# Reading a nanobody interface on an ASCH domain

The surface this nanobody covers is a patch of strands and neighbouring loops on an ASCH domain-containing protein from Poribacteria bacterium, where hydrophobic side chains lie among polar and charged ones. No binding has been measured here: every structure and outcome is a computed prediction.

Target: MKYHIAILAPGWSELILDGSKTIESRFTKVRCAPFGKVHEGDIVYLKESGGLVKGMFTVAKVETFENLTDAQICDLFYKEYREQIFSDVSASMQRPPEKWLTAKHATLVHIADPIAFEKPFPYQQKGRSAWLVLDTPLHEGHNA

Starting nanobody: EVQLVESGGGLVQAGGSLRLSCVASGIDIDTSGLAWYRQPPGNERDWVATIGRRRPTEADSVKGRFTVSRDNAKNTLYLQMNSLEPEDTATYYCWDRLNPIWGQGTLVTVSS

Numbering runs sequentially along each chain, without an antibody scheme. Each round mutates the parent, the best nanobody so far, and is judged against it.

## Round 1: L98M

Leu98, in CDR3, rests against the target's Met56 and Ile115. What does an unbranched methionine do here?

Prediction: Binding improves, and L98M is carried forward. Met98 keeps Met56, trades Ile115 for Phe117 and hydrogen-bonds through its backbone to the target's His139. Its flexibility may let CDR3 settle more closely.

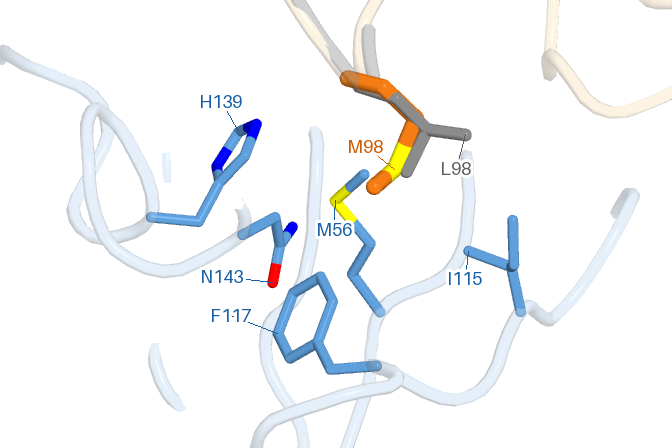
L98M near the target's Met56, Ile115, Phe117 and His139, with the old side chain gray, the new one orange and target residues blue. Here and below, any dashes link polar atoms that lie close in one sampled model; a bond that most other predictions lack is treated as absent in the text.

## Round 2: P100K

Pro100, in CDR3, touches the target's Pro137 and His139. How does lysine compare?

Prediction: Binding is far weaker, with no reliable placement of the nanobody. A long, charged side chain may suit these rings poorly.

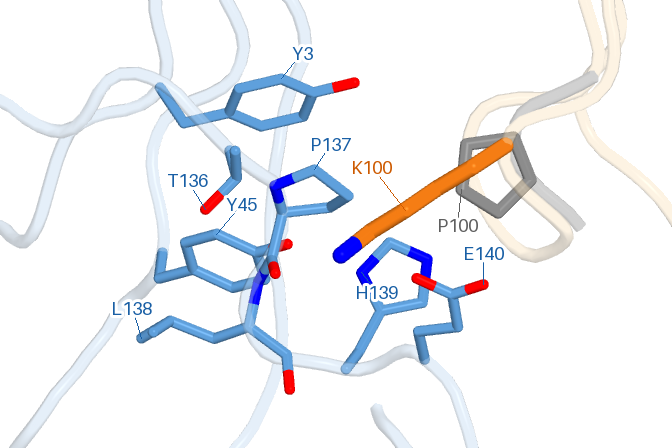
P100K laid onto the parent's pose, near the target's Pro137, His139 and Glu140.

## Round 3: R53P and M98L

Arg53, in CDR2, only grazes the target's Asp113, while Met98 contacts its Met56, Phe117 and His139. What follows from proline at 53 and a return to leucine at 98?

Prediction: The pair greatly impairs binding and leaves the pose uncertain. Proline might constrain CDR2 and leucine undo the earlier gain, but their effects cannot be separated here.

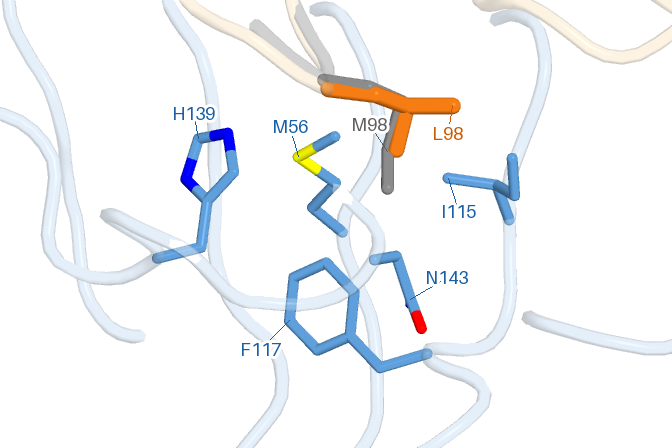
M98L near the target's Met56, Ile115, Phe117 and His139.

## Round 4: R97D

Arg97, in CDR3, lies against the target's Ile43, Met56, Asp113 and Ile115. It hydrogen-bonds to Thr58, His139 and the Asp113 backbone, and forms a salt bridge with Asp113. What if its charge is reversed?

Prediction: A large loss results, and no dependable pose emerges. Aspartate is probably too short for this network and repelled by Asp113.

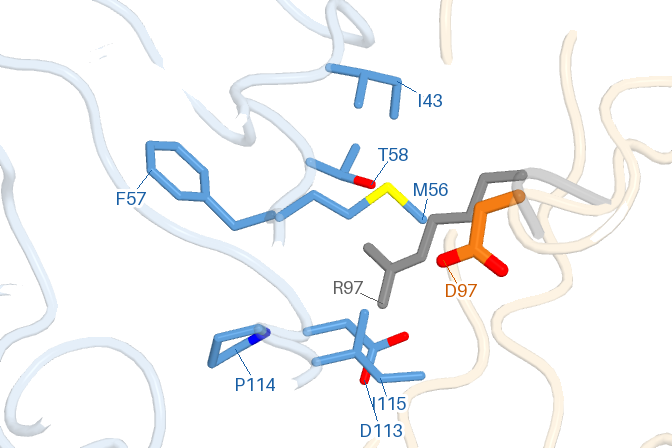
R97D laid onto the parent's pose, near the target's Ile43, Met56, Thr58 and Asp113.

## Round 5: G33S and R97K

Gly33, in CDR1, hardly reaches the target's Asp113, which Arg97 holds in a salt bridge. How do serine and lysine fare together?

Prediction: Binding is much stronger, and both mutations join the parent. Ser33 hydrogen-bonds to Asp113, while Lys97 retains arginine's polar bonds. Pro100 gains the target's Glu140, though Met98 loses Phe117 and its His139 bond. The added hydroxyl, the slimmer cation or both could be responsible.

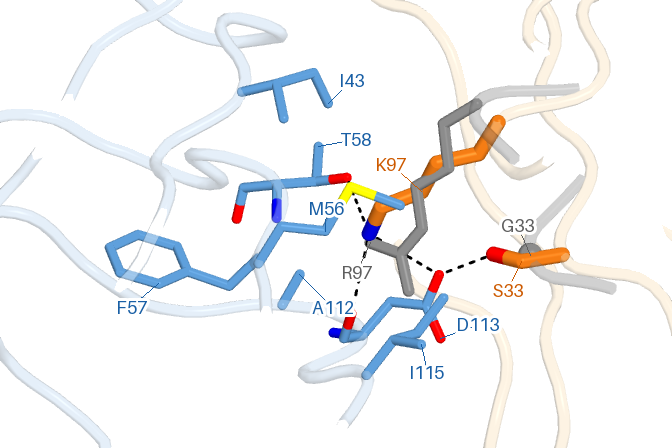
G33S and R97K near the target's Ile43, Thr58, Asp113 and Ile115.

## Round 6: S33Y

Ser33 hydrogen-bonds to the target's Asp113. Can tyrosine's hydroxyl do the same job?

Prediction: Binding suffers badly, and the nanobody cannot be placed with confidence. The ring probably overfills a space that accommodates glycine or serine.

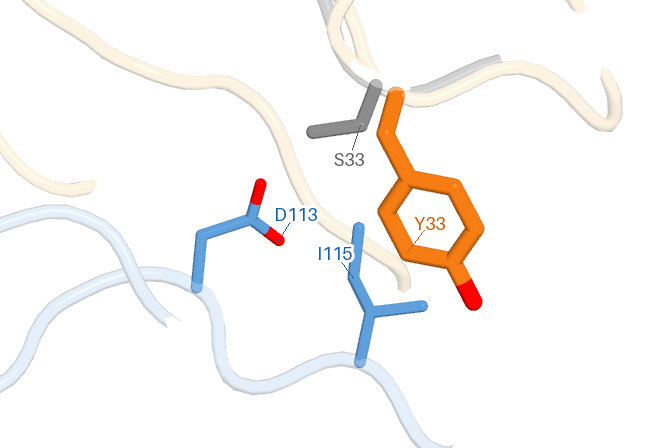
S33Y near the target's Asp113 and Ile115.

## Round 7: R54E

Arg54, in CDR2, leans on the target's Pro114 in this parent. What does glutamate change?

Prediction: Binding is essentially unchanged, so Arg54 stays. Glu54 makes no lasting target contact, suggesting that this position contributes little.

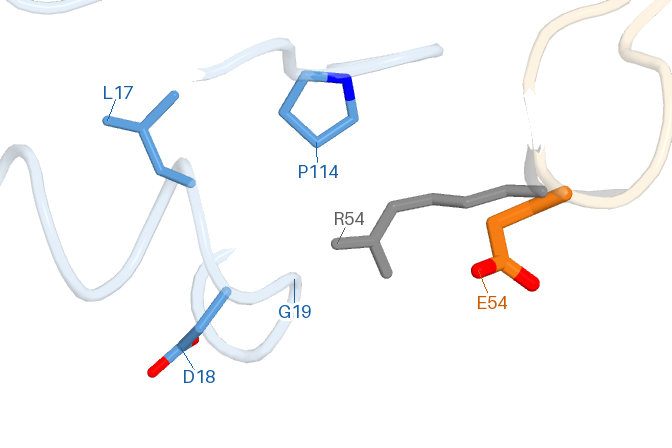
R54E near the target's Leu17, Asp18 and Pro114.

## Round 8: K97W

Lys97 lies along the target's Ile43, Met56 and Ile115 and bonds to Thr58, Asp113 and His139. How does tryptophan suit this mixed site?

Prediction: It is expected to hurt severely, with no trustworthy pose. The bulky, neutral ring cannot form the salt bridge and may not fit.

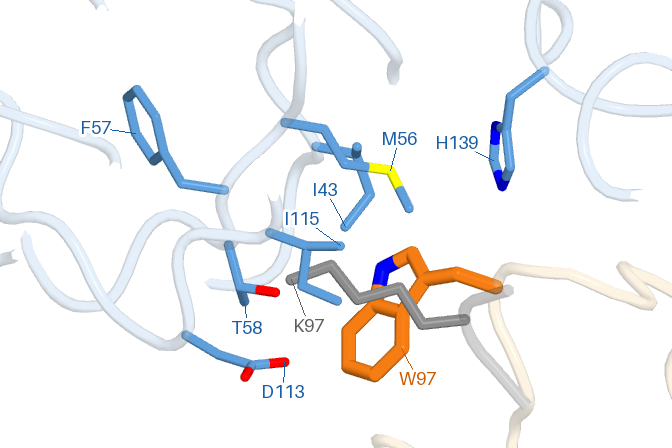
K97W laid onto the parent's pose, near the target's Ile43, Met56, Asp113 and Ile115.

## Round 9: K97Q and M98L

Lys97 pairs with the target's Asp113, and Met98 now touches its Met56 and Ile115. What happens with glutamine and leucine?

Prediction: Binding weakens sharply. Gln97 keeps Ile43, Met56, Thr58 and His139 but loses Asp113 and Ile115, while Leu98 touches only Ile115. The missing charge is a plausible cause, though leucine may contribute.

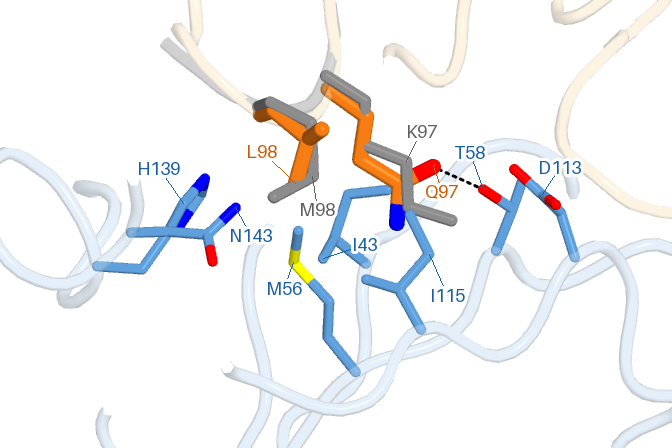
K97Q and M98L near the target's Met56, Thr58, Asp113 and Ile115.

## Round 10: P100R

Pro100 sits against the target's Pro137, His139 and Glu140. What does arginine make of these neighbours?

Prediction: The result is a large loss. Arg100 forms a salt bridge with Glu140, but the nanobody shifts. Its Ser33 loses the bond to Asp113, and its framework Tyr37 leaves the target's Met1 and Gly41 for Asp113. The new ion pair apparently cannot repay that rearrangement.

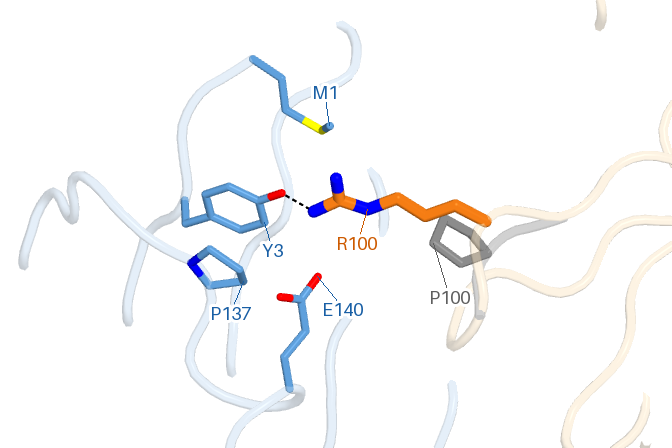
P100R near the target's Pro137 and Glu140, with the old binder laid onto the new pose.

## Round 11: T50Y and G52F

In CDR2, Thr50 presses on the target's Asp113 and Gly52 only brushes it. What is the effect of two aromatic rings?

Prediction: Together they strongly impair binding, leaving no credible pose. Crowding around Asp113 seems likely, though neither mutation is tested alone.

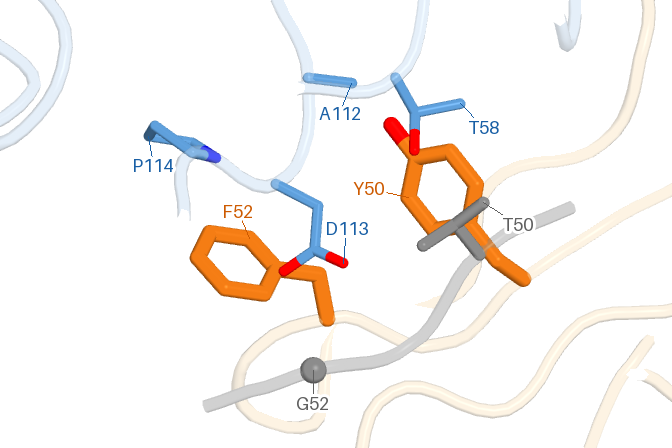
T50Y and G52F near the target's Thr58, Asp113 and Pro114.

## Round 12: K97S

Lys97 reaches past the target's Ile43, Met56 and Ile115 to Thr58 and Asp113. How does a small polar residue compare?

Prediction: Binding drops steeply. Ser97 retains only its backbone hydrogen bond to the target's His139, presumably lacking both the reach and the charge for the rest.

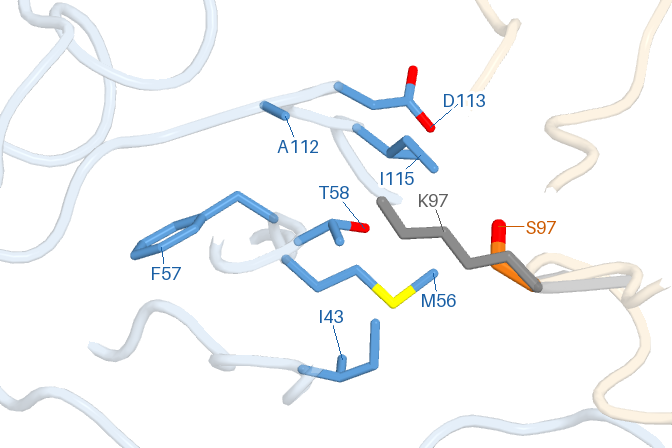
K97S near the target's Ile43, Met56, Thr58 and Asp113.

## Round 13: G52N

Gly52 makes scant contact with the target's Asp113. What does an asparagine amide do there?

Prediction: Binding is weaker, even though Asn52 touches Asp113 and hydrogen-bonds to it. The contacts do not explain the loss; perhaps the loop needs glycine's backbone freedom.

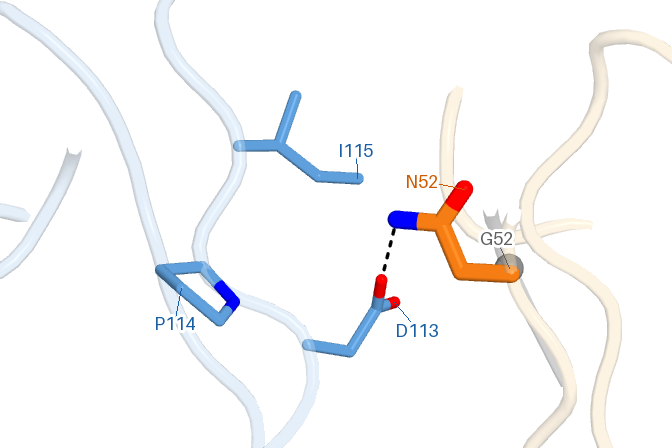
G52N near the target's Asp113, Pro114 and Ile115.

## Round 14: P100I

Pro100 meets the target's Pro137, His139 and Glu140. How does a branched hydrocarbon fare?

Prediction: It is expected to help, and P100I enters the parent. Ile100 keeps the same partners, while Met98 regains the target's Phe117 and the backbone bond to His139. Isoleucine may preserve nonpolar packing while letting CDR3 relax.

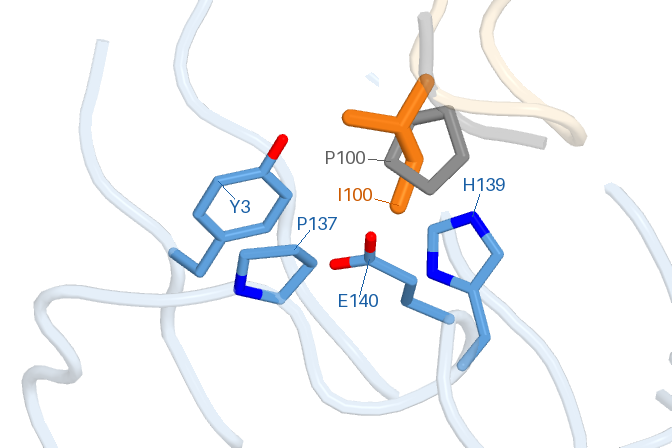
P100I near the target's Tyr3, Pro137, His139 and Glu140.

## Round 15: T50I and K97D

Thr50 touches the target's Asp113, and Lys97 forms the salt bridge to it. What comes of isoleucine and aspartate?

Prediction: The loss is large and the pose unresolved. Asp97 was also heavily penalized in round 4, so charge reversal may suffice, leaving the effect of Ile50 unknown.

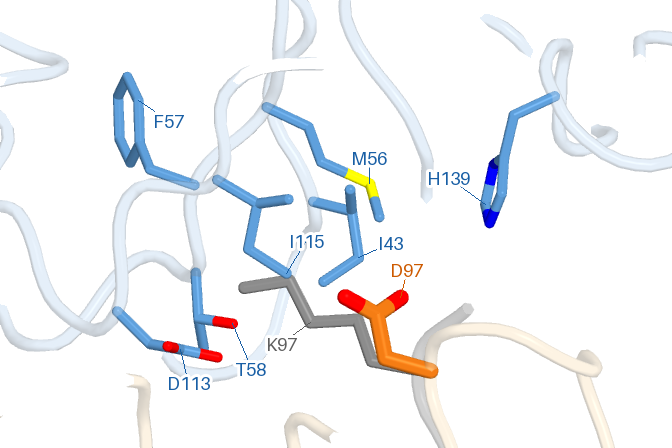
K97D laid onto the parent's pose, near the target's Met56, Thr58, Asp113 and Ile115.

## Round 16: R53P

Arg53 only skims the target's Asp113. What does proline do on its own?

Prediction: Binding stays about level, and the parent is retained. Pro53 is equally marginal, while Arg54 gains contact with the target's Asp18. Proline is thus tolerated in this parent, so its part in round 3 may depend on the surrounding sequence.

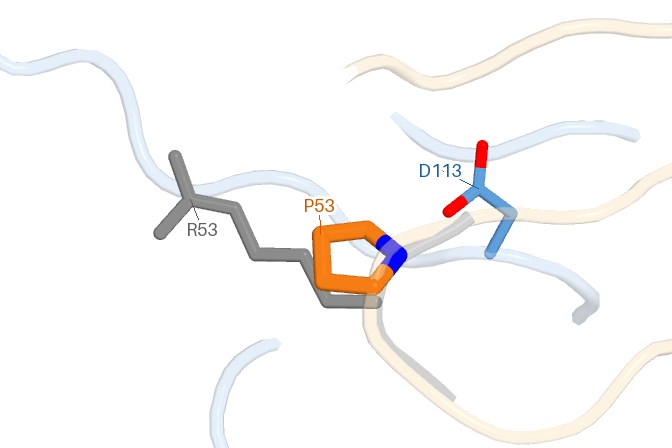
R53P near the target's Asp113.

## The resulting design

The best design carries G33S, R97K, L98M and P100I. Its predicted binding is far stronger than that of the start, with a confidently modelled interface.

Final nanobody: EVQLVESGGGLVQAGGSLRLSCVASGIDIDTSSLAWYRQPPGNERDWVATIGRRRPTEADSVKGRFTVSRDNAKNTLYLQMNSLEPEDTATYYCWDKMNIIWGQGTLVTVSS

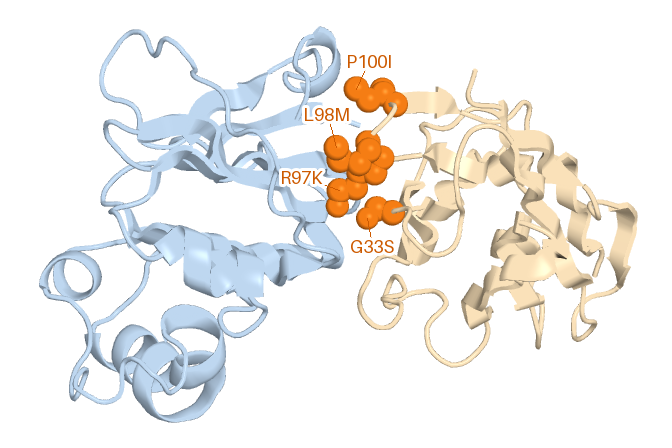
The final complex, with the target pale blue, the binder pale orange and side chains that differ from the start as orange spheres.

## What this target wants

The predictions favor a long, positive side chain at nanobody position 97, able to lie along the target's Ile43, Met56 and Ile115 and bond to Thr58 and Asp113. Around Asp113 they favor small nanobody residues: serine at 33, threonine at 50 and glycine at 52. Flexible methionine at 98 suits the target's Ile115 and Phe117, and nonpolar isoleucine at 100 suits its Pro137 and His139.

The rest of the interface goes untested. The nanobody's Tyr37, Trp95 and Trp102 cover the target's Met1, its Trp47 lies on Gly41, Thr58 and Ala60, and its Asp60 pairs with Lys61. Nanobody positions 53 and 54 appear more permissive.

The predictions argue against losing the charge at 97, adding bulk beside the target's Asp113, or placing a long cation at 100. A new hydrogen bond or salt bridge can accompany weaker predicted binding, so each needs judging by how the whole interface responds.